The target is a GyrI-like domain-containing protein from Bacillaceae.

Target sequence: MSYDILTLAAYRAIGLKWEGTFSEIVPNLKNVIQQMEDRADELEHKINSNIQLGLSYHTIENGFVHYAVYEVSEEQEIPDGMMEIKVPERTYV

Starting nanobody, numbered sequentially along the chain: QVQLVESGGGLVQPGGSLRLSCVASGFTVSDYSMNWFRQAPGKEREFVAGVARKSGTPYYADSVKGRFTVSRDDAKNTVYLQMNSLKPEDTGVYYCKRQRRPGVPALWGQGTQVTVSS

A model of the two together, with the target as the first chain:
Amino acid sequence: MSYDILTLAAYRAIGLKWEGTFSEIVPNLKNVIQQMEDRADELEHKINSNIQLGLSYHTIENGFVHYAVYEVSEEQEIPDGMMEIKVPERTYV
Amino acid sequence: QVQLVESGGGLVQPGGSLRLSCVASGFTVSDYSMNWFRQAPGKEREFVAGVARKSGTPYYADSVKGRFTVSRDDAKNTVYLQMNSLKPEDTGVYYCKRQRRPGVPALWGQGTQVTVSS
């Protein structure tokens, strides 16, 4: 018997963080996503400039943290108001 | 010949208001994200607020949300920062910045002093 092993490499992404409660989603989350799309060309070395990643984490009571980001291949100067996220390698069995 | 010139700073009492202007020359402000920074004596320059390229969507540092409003007037090629409910910790030199893009370096204004004091 064999198992399929899927390892997703660690990656670097740069973009905008939004955090808030569920009642704050409209219009704030869509505005952050639109802002990141408008500012995408401030980033160098995007892996795929047509794909904005959304990373959501439920670390807030009655809400969440959302990162509107682009994957990048290299470290670079971070545009104003943005941050870098390093997503660790994940292995799936 | 590209340039940013800030104005509107001054001395104001706590709880007061000021409106800063940033007039751009030699480029169109709506082609760039335009940001405000401030620097208090002895501190690093910190981000305050900005307005996104194209859409003009505003964004703010947590310390100023609800008190400051950034806006852009494309006809006047000008960015504004409306500062309300000013506190002594808002004191500093306020700078307008054109956000860099690949191949286009950041551009800074010379700054305007804001002093919040009794």

The structures and binding effects described here may be plausible, but all were computed rather than measured.

The first mutant was Asn35Gln/Pro102Arg. The nanobody's Asn35, in CDR1, hydrogen-bonded to and lay against the target's Asp80, while Pro102, in CDR3, rested on the target's Glu44. The pair was computed to be unfavorable. No reliable binding pose emerged, and either longer side chain could have disturbed the fit.

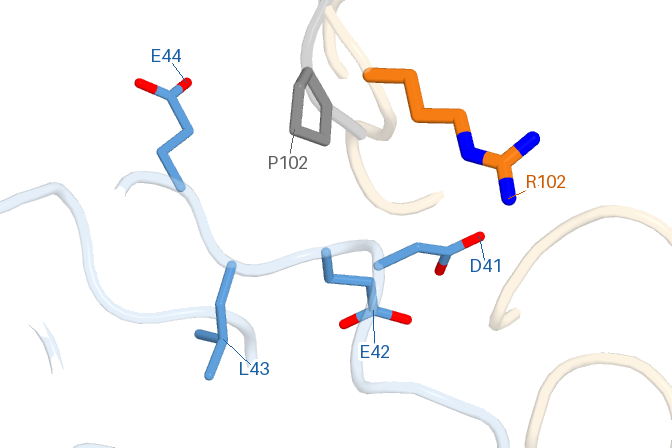
Pro102Arg overlaid on the earlier pose near Asp41, Glu42, Leu43 and Glu44, with the old side chain gray, the new one orange and target residues blue. Throughout, dashed lines are the polar contacts of just the one model drawn; the text goes by what most predictions agree on, which may be fewer bonds.

Asp31Ser changed a CDR1 residue that had no steady contact with the target. It was computed to be about neutral, and the starting design was kept. Serine made no lasting contact either, suggesting that this position contributed little.

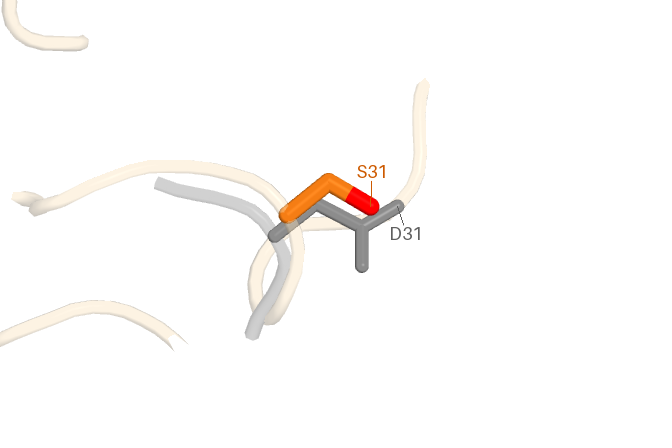
Asp31Ser, with no target residue close enough to draw.

Tyr59Arg/Arg100Lys altered two loops. In CDR2, Tyr59 leaned on the target's Gln35 and Arg39; in CDR3, Arg100 formed salt bridges with the target's Glu44 and Glu77. Together the replacements were computed to be unfavorable, leaving the pose uncertain. Arginine at 59 might be repelled by Arg39, and lysine might span two carboxylates less easily.

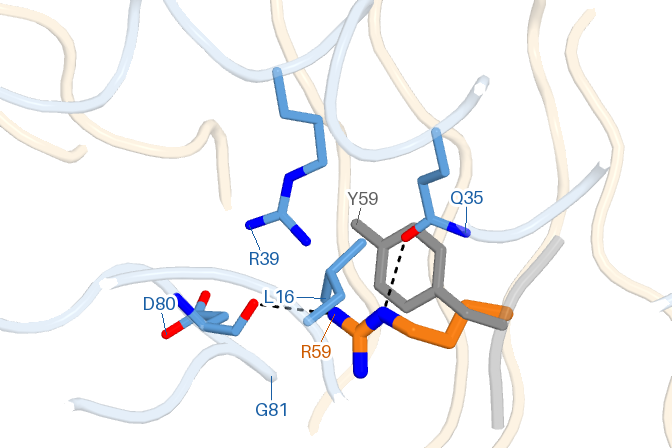
Tyr59Arg with the target's Gln35, Arg39, Asp80 and Gly81.

Asn35Phe put an aromatic ring in place of the amide that bonded to the target's Asp80. This was computed to be unfavorable, with no dependable pose. Phenylalanine is bulkier and cannot donate that hydrogen bond, which probably made it a poor neighbor for the carboxylate.

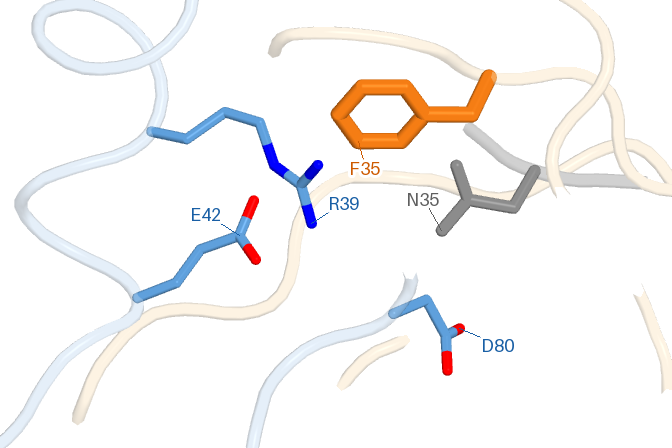
Asn35Phe near the target's Arg39, Glu42 and Asp80.

Asn35Arg/Lys97Arg replaced two partners of the target's Asp80: the hydrogen-bonding Asn35 and CDR3's Lys97, which lay against it in a salt bridge. The combination was computed to be strongly unfavorable, and the nanobody could not be placed with confidence. Despite their suitable charge, two arginines may have crowded the site.

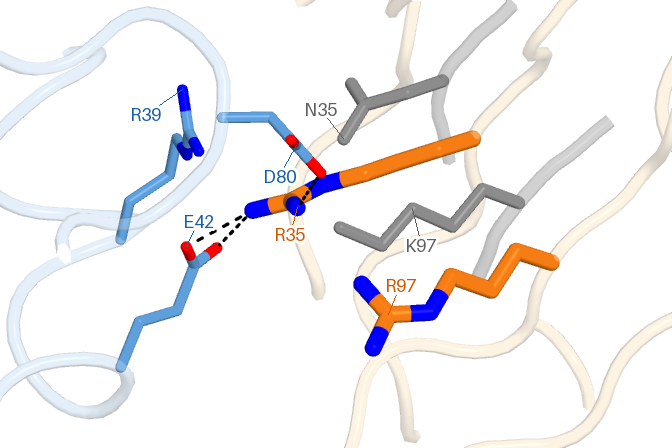
Asn35Arg/Lys97Arg around the target's Asp80, with Arg39 and Glu42.

With Asn35Tyr, the nanobody's amide next to the target's Asp80 became a phenol. The effect was computed to be highly unfavorable, and no trustworthy pose was found. Tyrosine can donate a hydrogen bond, but its hydroxyl sits at the far end of a large ring, so size and reach probably mattered too.

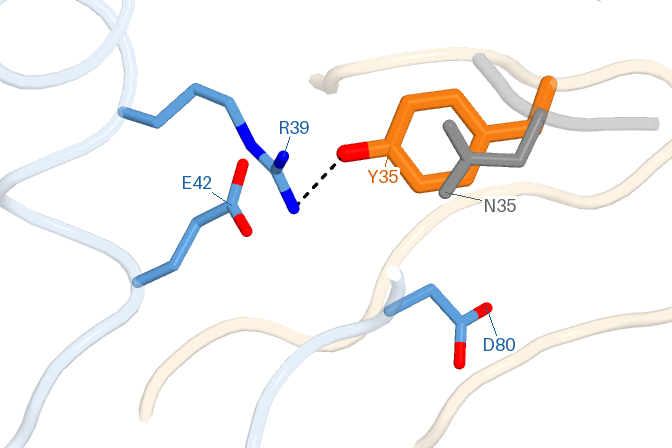
Asn35Tyr beside the target's Arg39, Glu42 and Asp80.

Ser33Asp/Pro102Lys introduced two charges. Ser33, in CDR1, hydrogen-bonded to the target's Arg39 and Glu42, and Pro102 touched its Glu44. This mutant was computed to be strongly unfavorable and had no clear pose. An aspartate that suits Arg39 could repel Glu42, although losing the proline may also have unsettled CDR3.

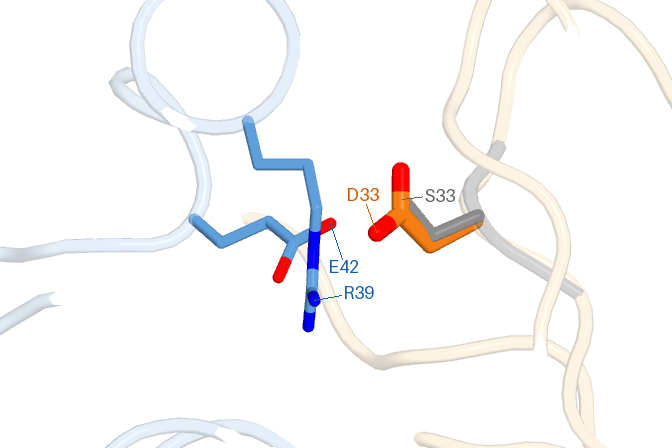
Ser33Asp overlaid on the earlier pose, with the target's Arg39 and Glu42.

Ser33Arg placed a positive charge where the serine linked the target's Arg39 and Glu42. It was computed to be very unfavorable, with the binding mode unresolved. A small hydroxyl can both donate and accept hydrogen bonds, whereas arginine probably needed too much room and faced a like charge in Arg39.

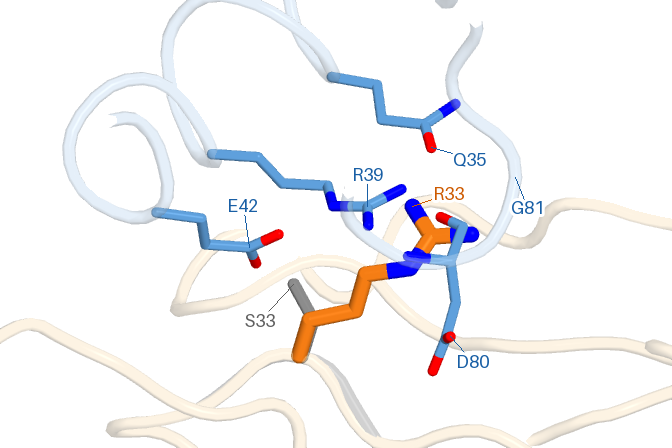
Ser33Arg overlaid on the earlier pose, near the target's Gln35, Arg39, Glu42 and Asp80.

Ala52Asp/Arg53Glu made CDR2 more acidic. Ala52 sat against the target's Arg39, while Arg53 hydrogen-bonded to the backbone of the target's Asp38 and paired with its Asp41. The double replacement was computed to be strongly unfavorable, and no convincing pose remained. Repulsion from this acid-rich helix is a likely cause, though the two changes were not separated.

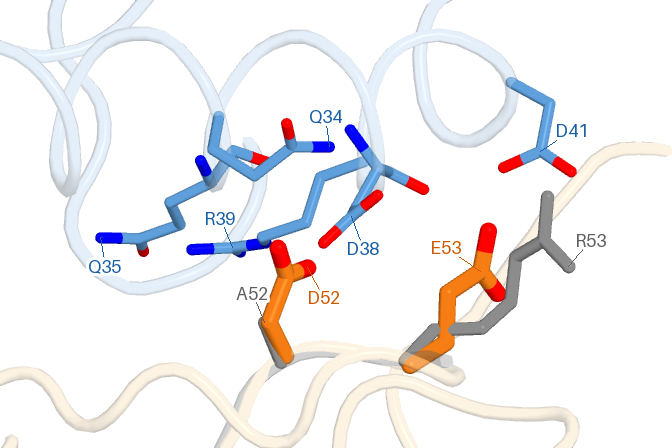
Ala52Asp/Arg53Glu overlaid on the earlier pose, by the target's Asp38, Arg39 and Asp41.

Tyr59His shrank the nanobody ring that lay on the target's Gln35 and Arg39. The change was computed to be unfavorable and left the pose in doubt. The smaller, more polar imidazole may have covered those side chains less well.

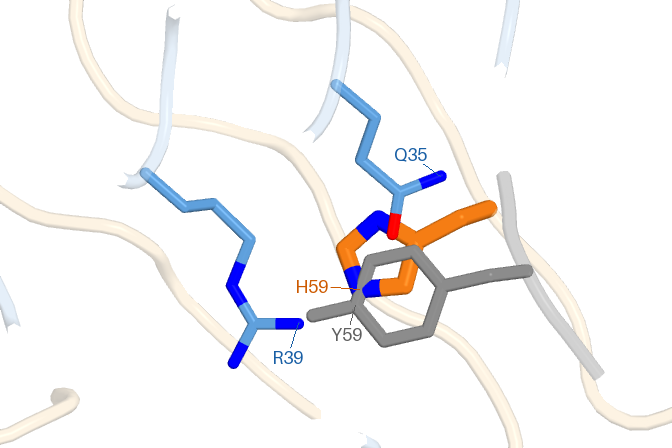
Tyr59His with the target's Gln35 and Arg39.

Ser33Tyr kept a hydroxyl at the position that bonded to the target's Arg39 and Glu42, but mounted it on a ring. It was computed to be highly unfavorable, without a reliable pose. The hydroxyl probably had to be close to the nanobody's backbone to fit between those partners.

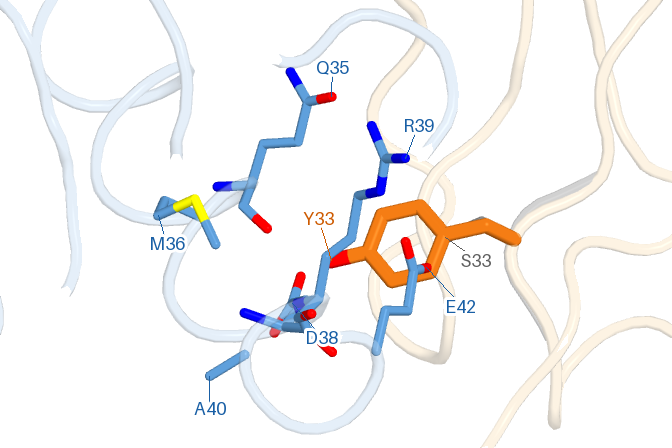
Ser33Tyr overlaid on the earlier pose, among the target's Gln35, Asp38, Arg39 and Glu42.

Lys54Asn replaced a CDR2 lysine that only grazed the target's Asp38. The result was computed to be unfavorable, and the pose was uncertain. So faint a contact hardly explains this, although longer-range attraction to the acidic helix may have been lost.

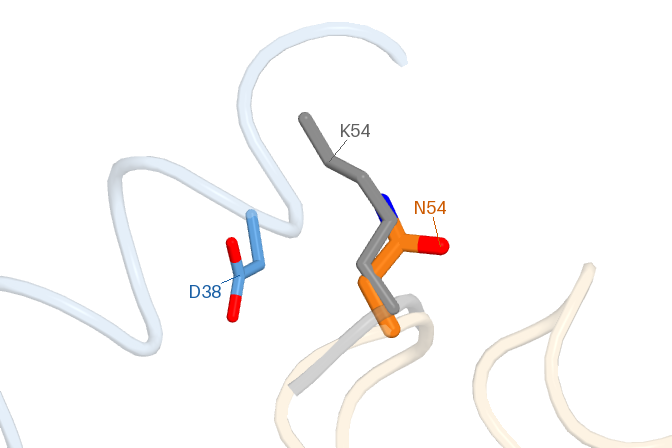
Lys54Asn near the target's Asp38.

Ser33His offered the target's Arg39 and Glu42 an imidazole in place of their serine partner. This was computed to be unfavorable, though less so than arginine or tyrosine, and gave no settled pose. Histidine can donate and accept hydrogen bonds, so its bulk was the likelier problem.

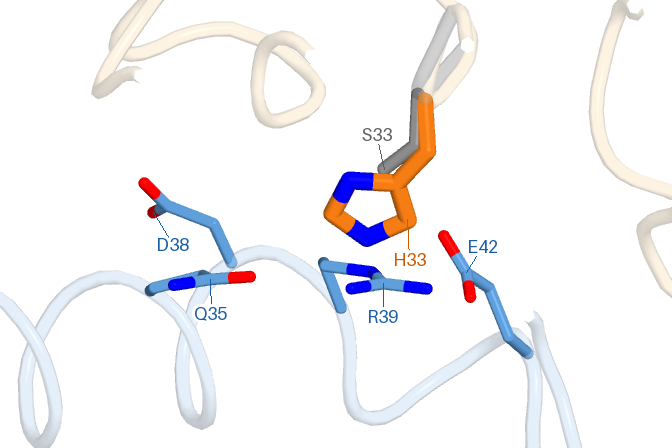
Ser33His overlaid on the earlier pose, with the target's Gln35, Asp38, Arg39 and Glu42.

Pro58Gly changed a CDR2 residue with no persistent target contact. It was computed to be strongly favorable, and this mutant became the best design so far. The backbone of Gly58 hydrogen-bonded to the target's Gln35. New packing also appeared between the nanobody's framework Phe47 and the target's Gly81, and from the nanobody's Ala52 and Arg53 onto the target's Gln35 and Asp38, respectively. Proline restricts the backbone and lacks an amide hydrogen, so glycine probably let CDR2 settle against the helix.

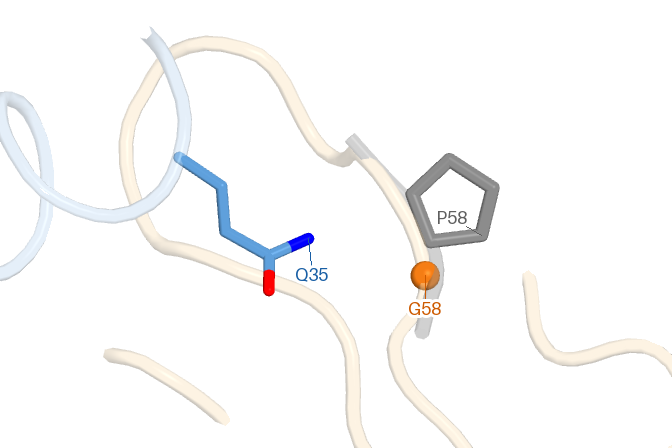
Pro58Gly beside the target's Gln35.

On that Gly58 design, Arg101Gln removed a CDR3 charge that formed a salt bridge with the target's Asp41, on a side chain that also lay against its Glu42. The replacement was computed to be favorable and was carried forward alongside Gly58. Gln101 merely brushed Glu42, so the contacts do not explain the gain. An exposed salt bridge may simply have been worth little here.

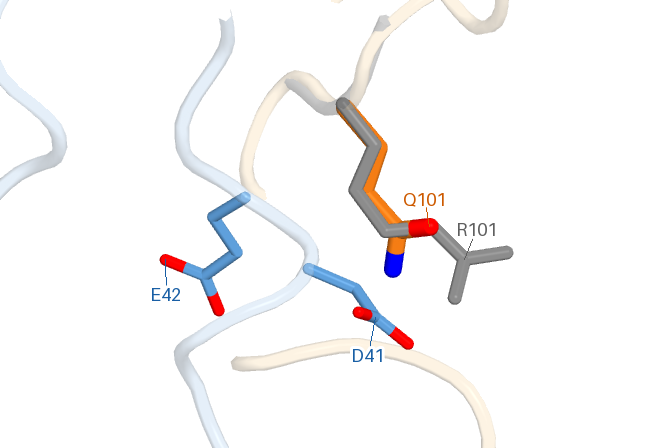
Arg101Gln with the target's Asp41 and Glu42.

Tyr59Thr/Gln99Asn shortened two side chains. In the best design so far, Tyr59 covered the target's Gln35, Arg39 and Gly81, while CDR3's Gln99 touched the target's Glu42 and Pro79 and hydrogen-bonded to its Asp80 backbone. The pair was computed to be very unfavorable, with no credible pose. Either shorter residue may have fallen short of its partners.

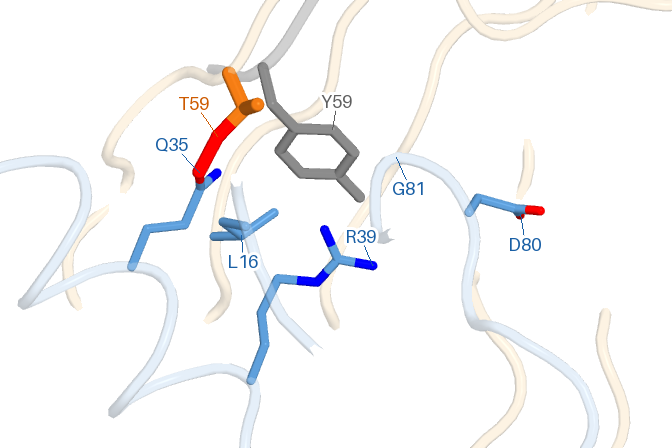
Tyr59Thr near the target's Gln35, Arg39, Asp80 and Gly81.

Ser55Gly removed the CDR2 hydroxyl that hydrogen-bonded to the target's Asp38. This was computed to be strongly unfavorable. Glycine scarcely reached Asp38, and the nanobody also lost the hydrogen bonds from Ser33 to the target's Arg39 and from Arg53 to its Asp38 backbone, along with Ala52's packing on its Gln35. A side chain gripping Asp38 apparently helped hold the neighboring contacts in place.

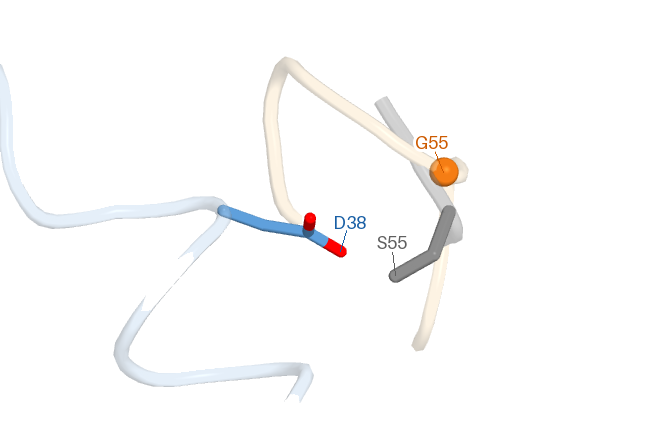
Ser55Gly next to the target's Asp38.

Asn35Arg, this time alone and on the Gly58/Gln101 design, replaced the amide bonded to the target's Asp80. It was computed to be highly unfavorable, and the pose could not be pinned down. As with the aromatic replacements, the site seemed too tight for a larger residue, even one of complementary charge.

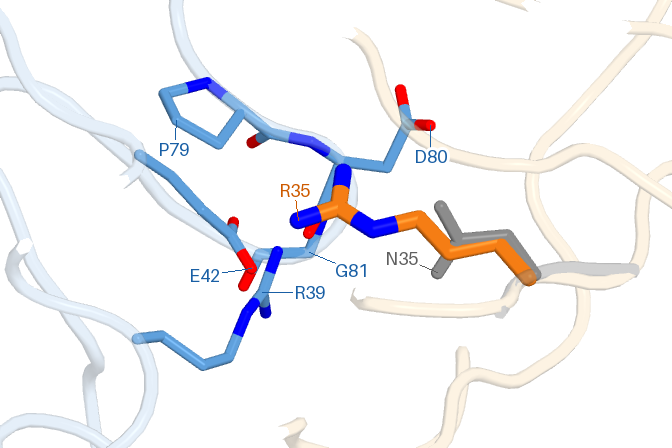
Asn35Arg overlaid on the earlier pose, near the target's Arg39, Glu42, Pro79 and Asp80.

Ser55Arg/Thr57Ser changed two CDR2 residues. Ser55 hydrogen-bonded to the target's Asp38, and Thr57 bonded to the target's Gln35 through both backbone and side chain. The pair was computed to be favorable and was kept. Arg55 lay along the target's Gln34 and Asp38 and formed salt bridges with its Glu37 and Asp38. Ser57 retained the side-chain bond to Gln35 but not the backbone one, and the nanobody's Ala52 no longer touched Gln35. The salt bridges plausibly outweighed these losses, but neither replacement was tested alone.

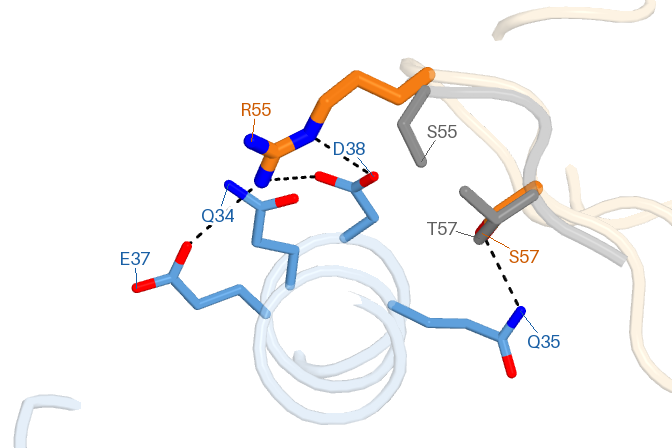
Ser55Arg/Thr57Ser with the target's Gln34, Gln35, Glu37 and Asp38.

The best design overall carried Ser55Arg/Thr57Ser/Pro58Gly/Arg101Gln. It was computed to be far more favorable than the starting nanobody, with a confidently modelled interface.

Final sequence: QVQLVESGGGLVQPGGSLRLSCVASGFTVSDYSMNWFRQAPGKEREFVAGVARKRGSGYYADSVKGRFTVSRDDAKNTVYLQMNSLKPEDTGVYYCKRQRQPGVPALWGQGTQVTVSS

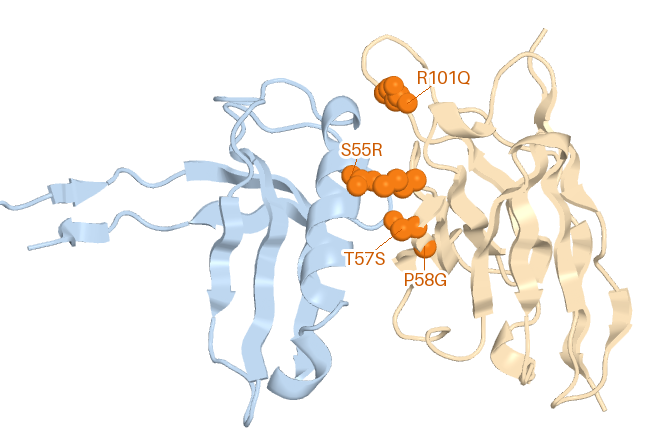
The final complex, with the target pale blue, the nanobody pale orange and the side chains that differ from the start as orange spheres.

For this target, the predictions favor a binder that meets the acidic helix and nearby loops with well-placed positive charges. In CDR2, Arg53, Lys54 and Arg55 faced the target's Glu37, Asp38 and Asp41. In CDR3, Lys97 paired with the target's Asp80, and Arg100 with its Glu44 and Glu77. Not every salt bridge was needed, since neutral glutamine was preferred at binder position 101.

The models also favor small polar residues at the center: Ser33 between the target's Arg39 and Glu42, and Asn35 at its Asp80. Around the target's Gln35, they favor glycine at binder position 58, a hydroxyl at 57 and the broad ring of Tyr59. The binder's Phe37, Phe47, Ala52, Gln99 and Pro102 supplied further packing, though none was varied alone. The predictions argue against larger side chains at 33 or 35, glycine at 55, proline at 58, a smaller ring at 59, losing Lys54, and acids at 52 and 53 together.